# Designing a minibinder against the Syd protein

A tyrosine on one strand of the Syd protein marks the site considered here, with phenylalanines and leucines nearby and several charged residues further out. The binder was a helical protein of 84 residues.

Target sequence: MSKYFNLRKEYFDKGVDFLFKTPYNEEVDSFIYQGEMDDEEEISWKPIEKNNKNDLTTIEERFEIKLHTSIDDYFNSYWFADLDGFIDNHYIRLEPVLPNIELDSFKSNLEGYENNHNKVDKTPIGVEGNGLIVVLDNVSGKVELEDFERGSFEAISDSLDELISNLKLQK

Starting binder: MKEAKRALLSQIIRAIRKALRQLDDEEAQERVEQLLQEFVKKGDDPKKITKKIKKRLEKHGFDKSVVRRVIQIIDALKKRLEFQ

All structures and binding effects were computed rather than measured, so any of them may be mistaken.

In the starting model, the binder's helix 4 and the following loop lay around that tyrosine, target Y91. Helix 1 reached target E149, and helix 3 reached target E41. Each variant was made from the best binder so far, the working design, and compared with it. Replacements were carried forward only when the variant improved on that design.

## 1. L23Q, D75G and F83V

Computationally, the binder carrying L23Q, D75G and F83V bound very unfavorably compared with the starting design, and no reliable pose emerged. Binder F83 had rested against target F18, L19, F86, Y91 and L169, a cluster that valine may be too small to cover. Binder D75 had paired with target R93, and glycine can also destabilize a helix. Binder L23 had made no lasting contact. No single replacement could be blamed.

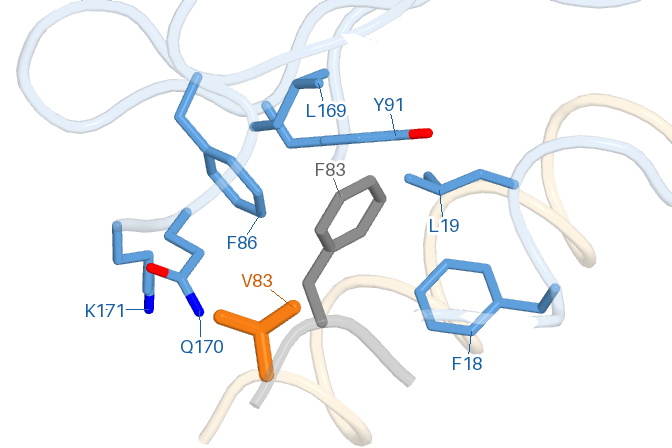
F83V near target F18, L19, F86, Y91 and L169, with the old side chain gray, the new one orange and target residues blue. Each close-up shows one of several predicted models, with close polar atoms joined by dashes; a bond that most other predictions lack is treated as absent in the text.

## 2. K18R, Q22A and Q29A

The model said that K18R, Q22A and Q29A greatly strengthened the interface. In helix 1, K18 had only leaned on target E149, whereas arginine added a salt bridge to it, touched target G131 and hydrogen-bonded to the backbone of target N130. Binder Q22 had grazed the surface, but alanine nestled against target I133 and F148, its backbone bonding to target N116. Position 29, in helix 2, stayed out of contact.

Binder A15 and L23 also gained packing, although binder R80 lost its hydrogen bond to target N130. Helix 1 seemed to have seated more closely, but credit could not be divided. All three replacements entered the working design.

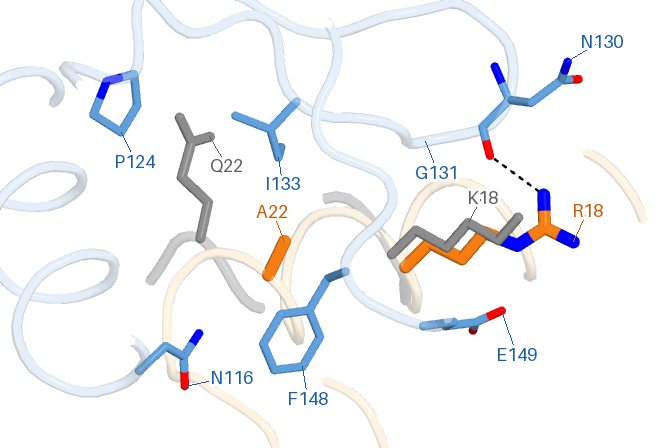
Q22A and K18R near target N116, N130, I133, F148 and E149.

## 3. L23T

For the complex, L23T was predicted to reduce affinity. Leucine in helix 1 had spanned target N109, P124 and I133, while threonine reached only I133. The shorter, more polar side chain probably left this patch poorly covered, and leucine stayed.

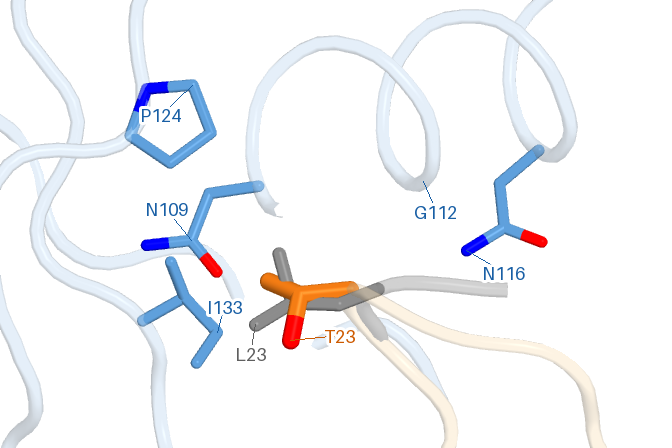
L23T near target N109, P124 and I133.

## 4. Q72Y

The Q72Y variant was expected to bind about as well as the working design. Glutamine in helix 4 had touched target P96. Tyrosine kept that contact, spread onto target R93 and V127, and hydrogen-bonded with R93. Binder K79, however, now lay near the like charge of R93, perhaps offsetting the gain. Glutamine was retained.

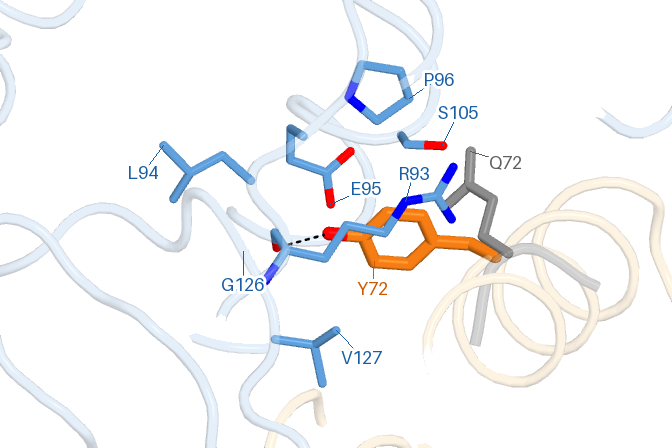
Q72Y near target R93, P96 and V127.

## 5. K48R

In the calculation, the binder carrying K48R bound comparably to the working design. This loop lysine had rested against target E40, and arginine formed a salt bridge with it. Exposed ion pairs often add little because water competes for both partners, which may explain why K48R did not advance.

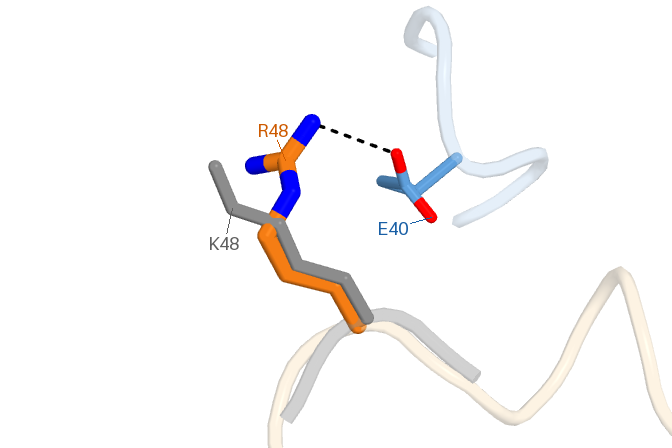
K48R beside target E40.

## 6. Q84E

According to the model, Q84E left the strength of the interface about the same. The binder's last residue already touched target K171, and glutamate added a salt bridge. A pair between two chain ends may be too mobile to matter, and the replacement was set aside.

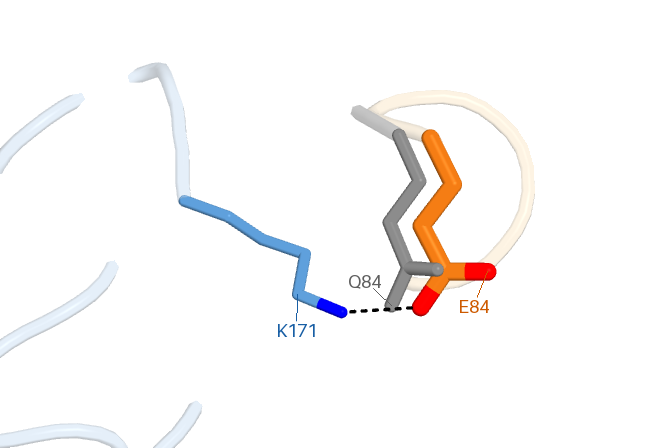
Q84E beside target K171.

## 7. R21K

R21K was computed to enhance affinity. Both arginine and lysine at this helix 1 position paired with target E149 and bonded through their backbone to target N116. Elsewhere, binder L77 gained packing on target Y91, while binder R18 lost its packing on E149 but kept the salt bridge. These small shifts did not clearly explain the improvement. Lysine joined the working design.

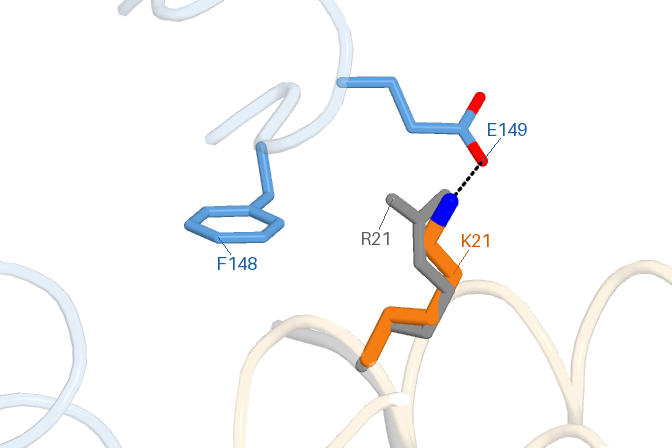
R21K near target F148 and E149.

## 8. D24A

The D24A variant was predicted to bind less well. Aspartate in helix 1 had no persistent partner, and alanine gained a contact with target G112. Meanwhile, binder K21 lost its salt bridge to target E149, and binder L77 left target Y91. The aspartate, which was kept, may have helped indirectly by positioning its neighbors.

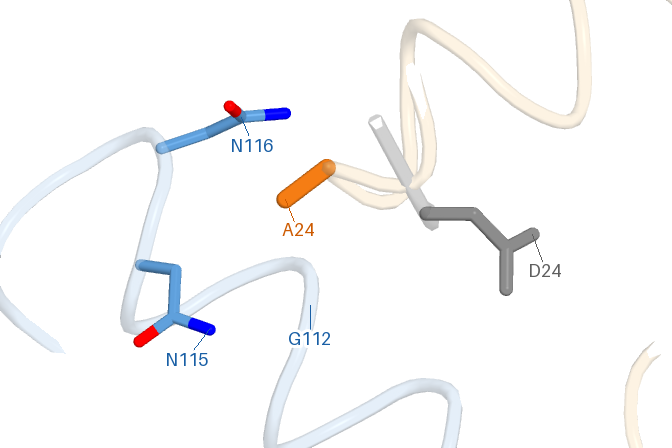
D24A near target G112, N115 and N116.

## 9. T50Y

Computationally, the binder carrying T50Y compared very poorly with the working design. Threonine and tyrosine in helix 3 both touched target P23, but neighboring helix 4 lost three interactions: binder R68 with target D104, I71 with target P23, and Q72 with target P96. Binder Q72 bonded to target S105 instead. The bulky ring may have displaced helix 4, and threonine remained.

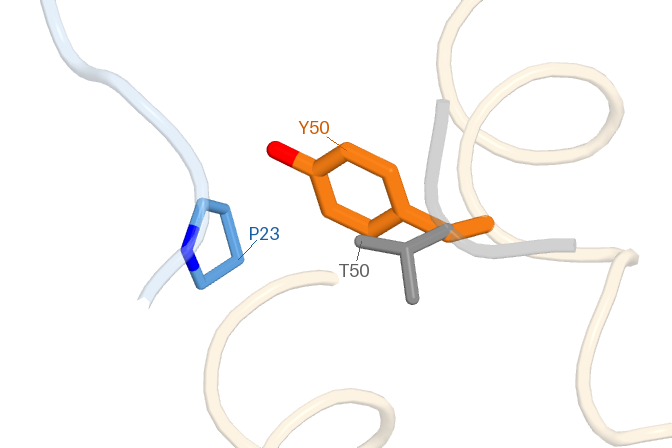
T50Y beside target P23.

## 10. R68Y

The model said that R68Y left binding essentially intact. Arginine in helix 4 gave up its salt bridge to target D104, and tyrosine lay against target I101 and S105. Binder Q72 traded target P96 for a hydrogen bond to target R93. Packing apparently could substitute for the ion pair, but without an advantage R68Y was not adopted.

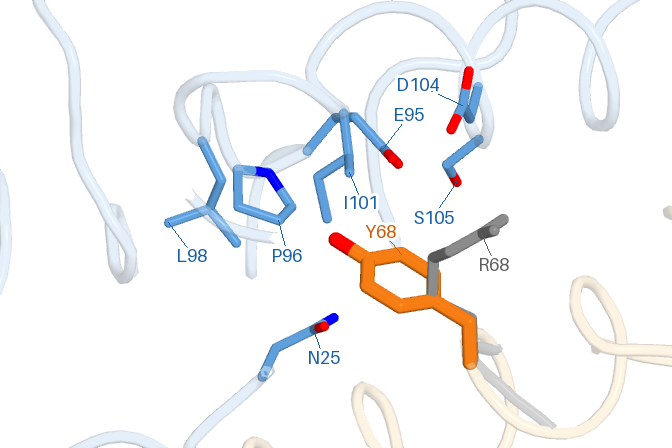
R68Y near target I101, D104 and S105.

## 11. R18S, A22L and Q84F

Together, R18S, A22L and Q84F were predicted to reduce affinity sharply, and the binder could not be placed with confidence. Serine lacked the charge and reach that binder R18 had used at target E149 and N130. Leucine may have crowded the spot that binder A22 occupied against target I133 and F148. Binder Q84 had bonded to target K171 through its backbone, so the effect of phenylalanine was harder to judge. None was kept.

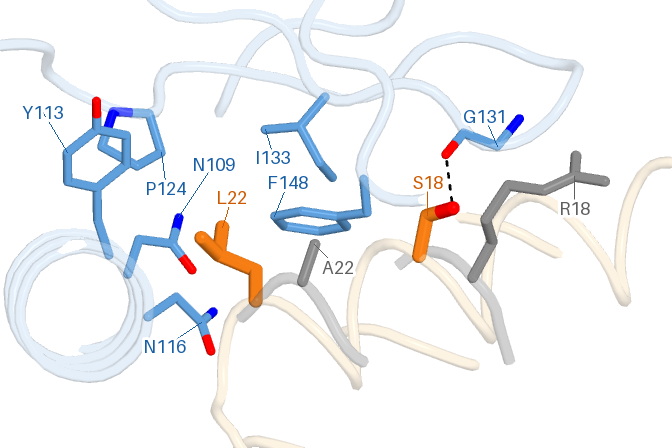
A22L and R18S near target N116, G131, I133 and F148.

## 12. K51V, A76S and F83Q

The variant with K51V, A76S and F83Q was expected to bind far worse and gave no trustworthy pose. Valine in helix 3 could not keep the salt bridge to target E41. Serine added polarity where binder A76 had met target R93, and glutamine put an amide where binder F83 had faced the hydrophobic cluster. Any of these might have contributed, and all were discarded.

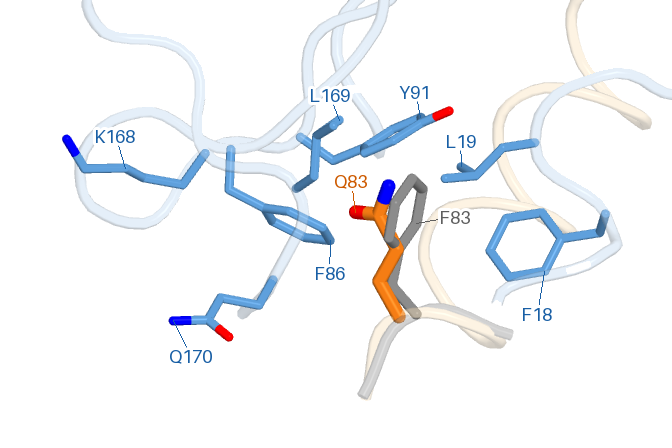
F83Q, with the variant laid onto the earlier design's pose, near target F18, L19, F86, Y91 and L169.

## 13. A22M, S65L and L77F

In the calculation, the binder carrying A22M, S65L and L77F bound much less favorably. Methionine kept alanine's partners and added target L132 and E146, but binder A15 left target N130 and binder K21 lost its salt bridge. In helix 4, L65 reached target D104 where serine had only brushed target S108. Binder F77 lost leucine's contact with target Y91 and scarcely met target G129. The larger side chains may have disturbed the fit of both helices, and the working design stood.

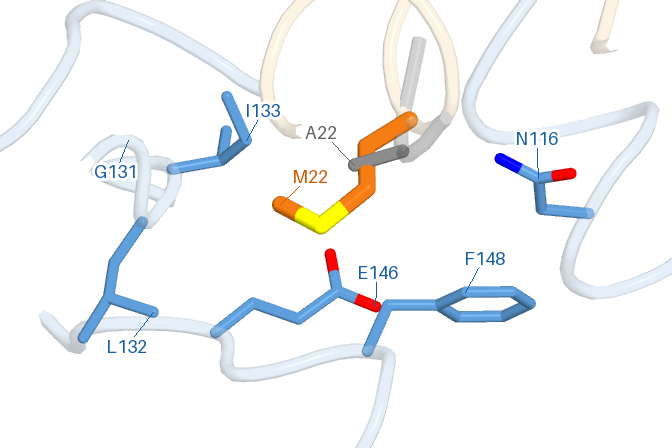
A22M near target L132, I133, E146 and F148.

## 14. K79M

According to the model, K79M greatly weakened the interface. Lysine in helix 4 had packed against target F18 and D82, paired with the charge of D82 and hydrogen-bonded to the backbone of target K21. Methionine retained only F18, and binder R68, I71 and Q72 lost contacts too. The amino group appeared to anchor the helix, so lysine stayed.

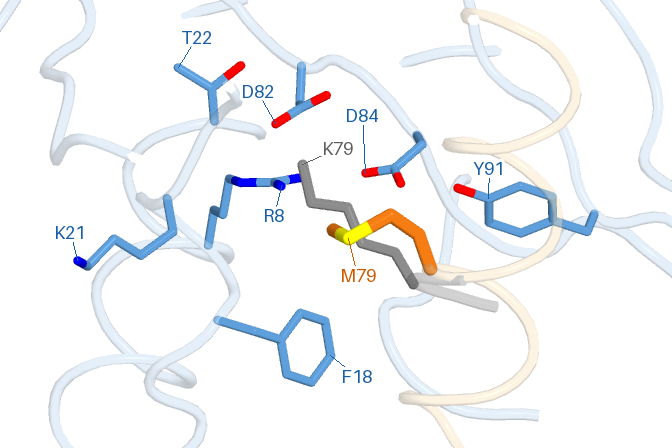
K79M near target F18, K21 and D82.

## 15. A15V

A15V was computed to be neutral for affinity and was not retained. Both side chains in helix 1 touched target N130. The contacts lost with D24A, at binder K21 and L77, disappeared here too, while binder R18 and K54 gained salt bridges to target D147 and E26. Either the gains compensated or those losses mattered little.

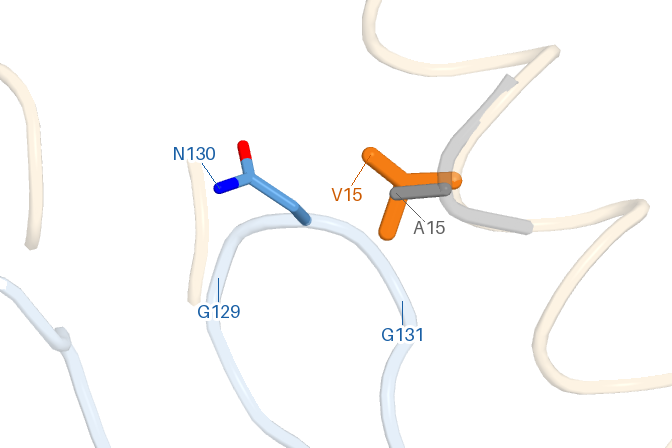
A15V near target G129, N130 and G131.

## 16. K79L

The K79L variant was predicted to bind far worse. Leucine touched only target D82 and could form neither the salt bridge nor the hydrogen bond. Helix 4 shed the same contacts as with methionine. Two uncharged substitutes thus suggested that packing alone was insufficient, and lysine was again kept.

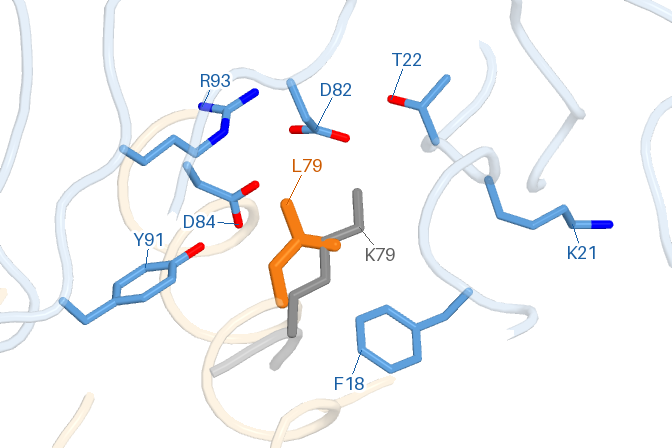
K79L near target F18, K21 and D82.

## 17. Q72M, K79I and F83M

Computationally, the binder carrying Q72M, K79I and F83M bound very unfavorably compared with the working design. Binder M72 exchanged target P96 for R93, E95 and V127. Binder I79 packed against target F18, L19, D84 and Y91 but lacked lysine's polar bonds. Binder M83 kept target F86 and L169, yet moved from F18, L19 and Y91 toward Y11 and V16. Given the single replacements at position 79, losing lysine was a plausible cause, though not an isolated one. None was carried forward.

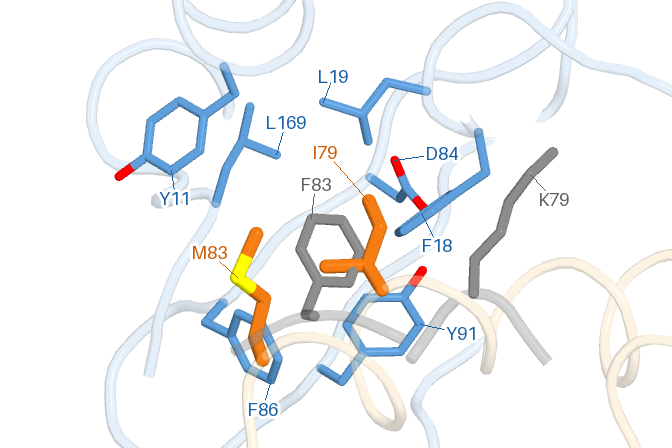
F83M and K79I near target F18, L19, F86, Y91 and L169.

## What the predictions favor

The best design came from variant 7 and carried K18R, R21K, Q22A and Q29A. It had a confidently modelled interface and was predicted to bind far better than the start.

Final binder: MKEAKRALLSQIIRAIRRALKALDDEEAAERVEQLLQEFVKKGDDPKKITKKIKKRLEKHGFDKSVVRRVIQIIDALKKRLEFQ

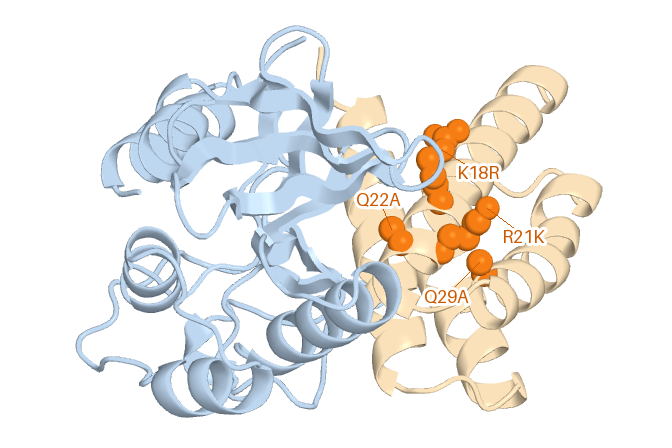
The final complex, with the target pale blue, the binder pale orange and side chains that differ from the start as orange spheres.

On helix 1, the predictions favor arginine at 18 and lysine at 21 facing target E149, a small residue at 22 against target I133 and F148, and leucine at 23 over target P124 and I133. The preferences at 18 and 22 rest on combined replacements. Aspartate at 24 is preferred to alanine despite having no steady partner.

On helix 4, the clearest preference is for lysine at 79, which engages target D82 and the backbone of target K21. The models also support phenylalanine at binder position 83 against the cluster around target Y91, although it was never replaced alone.

The predictions argue against hydrophobic substitutes at binder position 79, a bulky ring at 50 and a short polar residue at 23. Positions 15, 48, 68, 72 and 84 tolerated the single replacements tried, but extra packing or peripheral salt bridges there brought no clear predicted gain.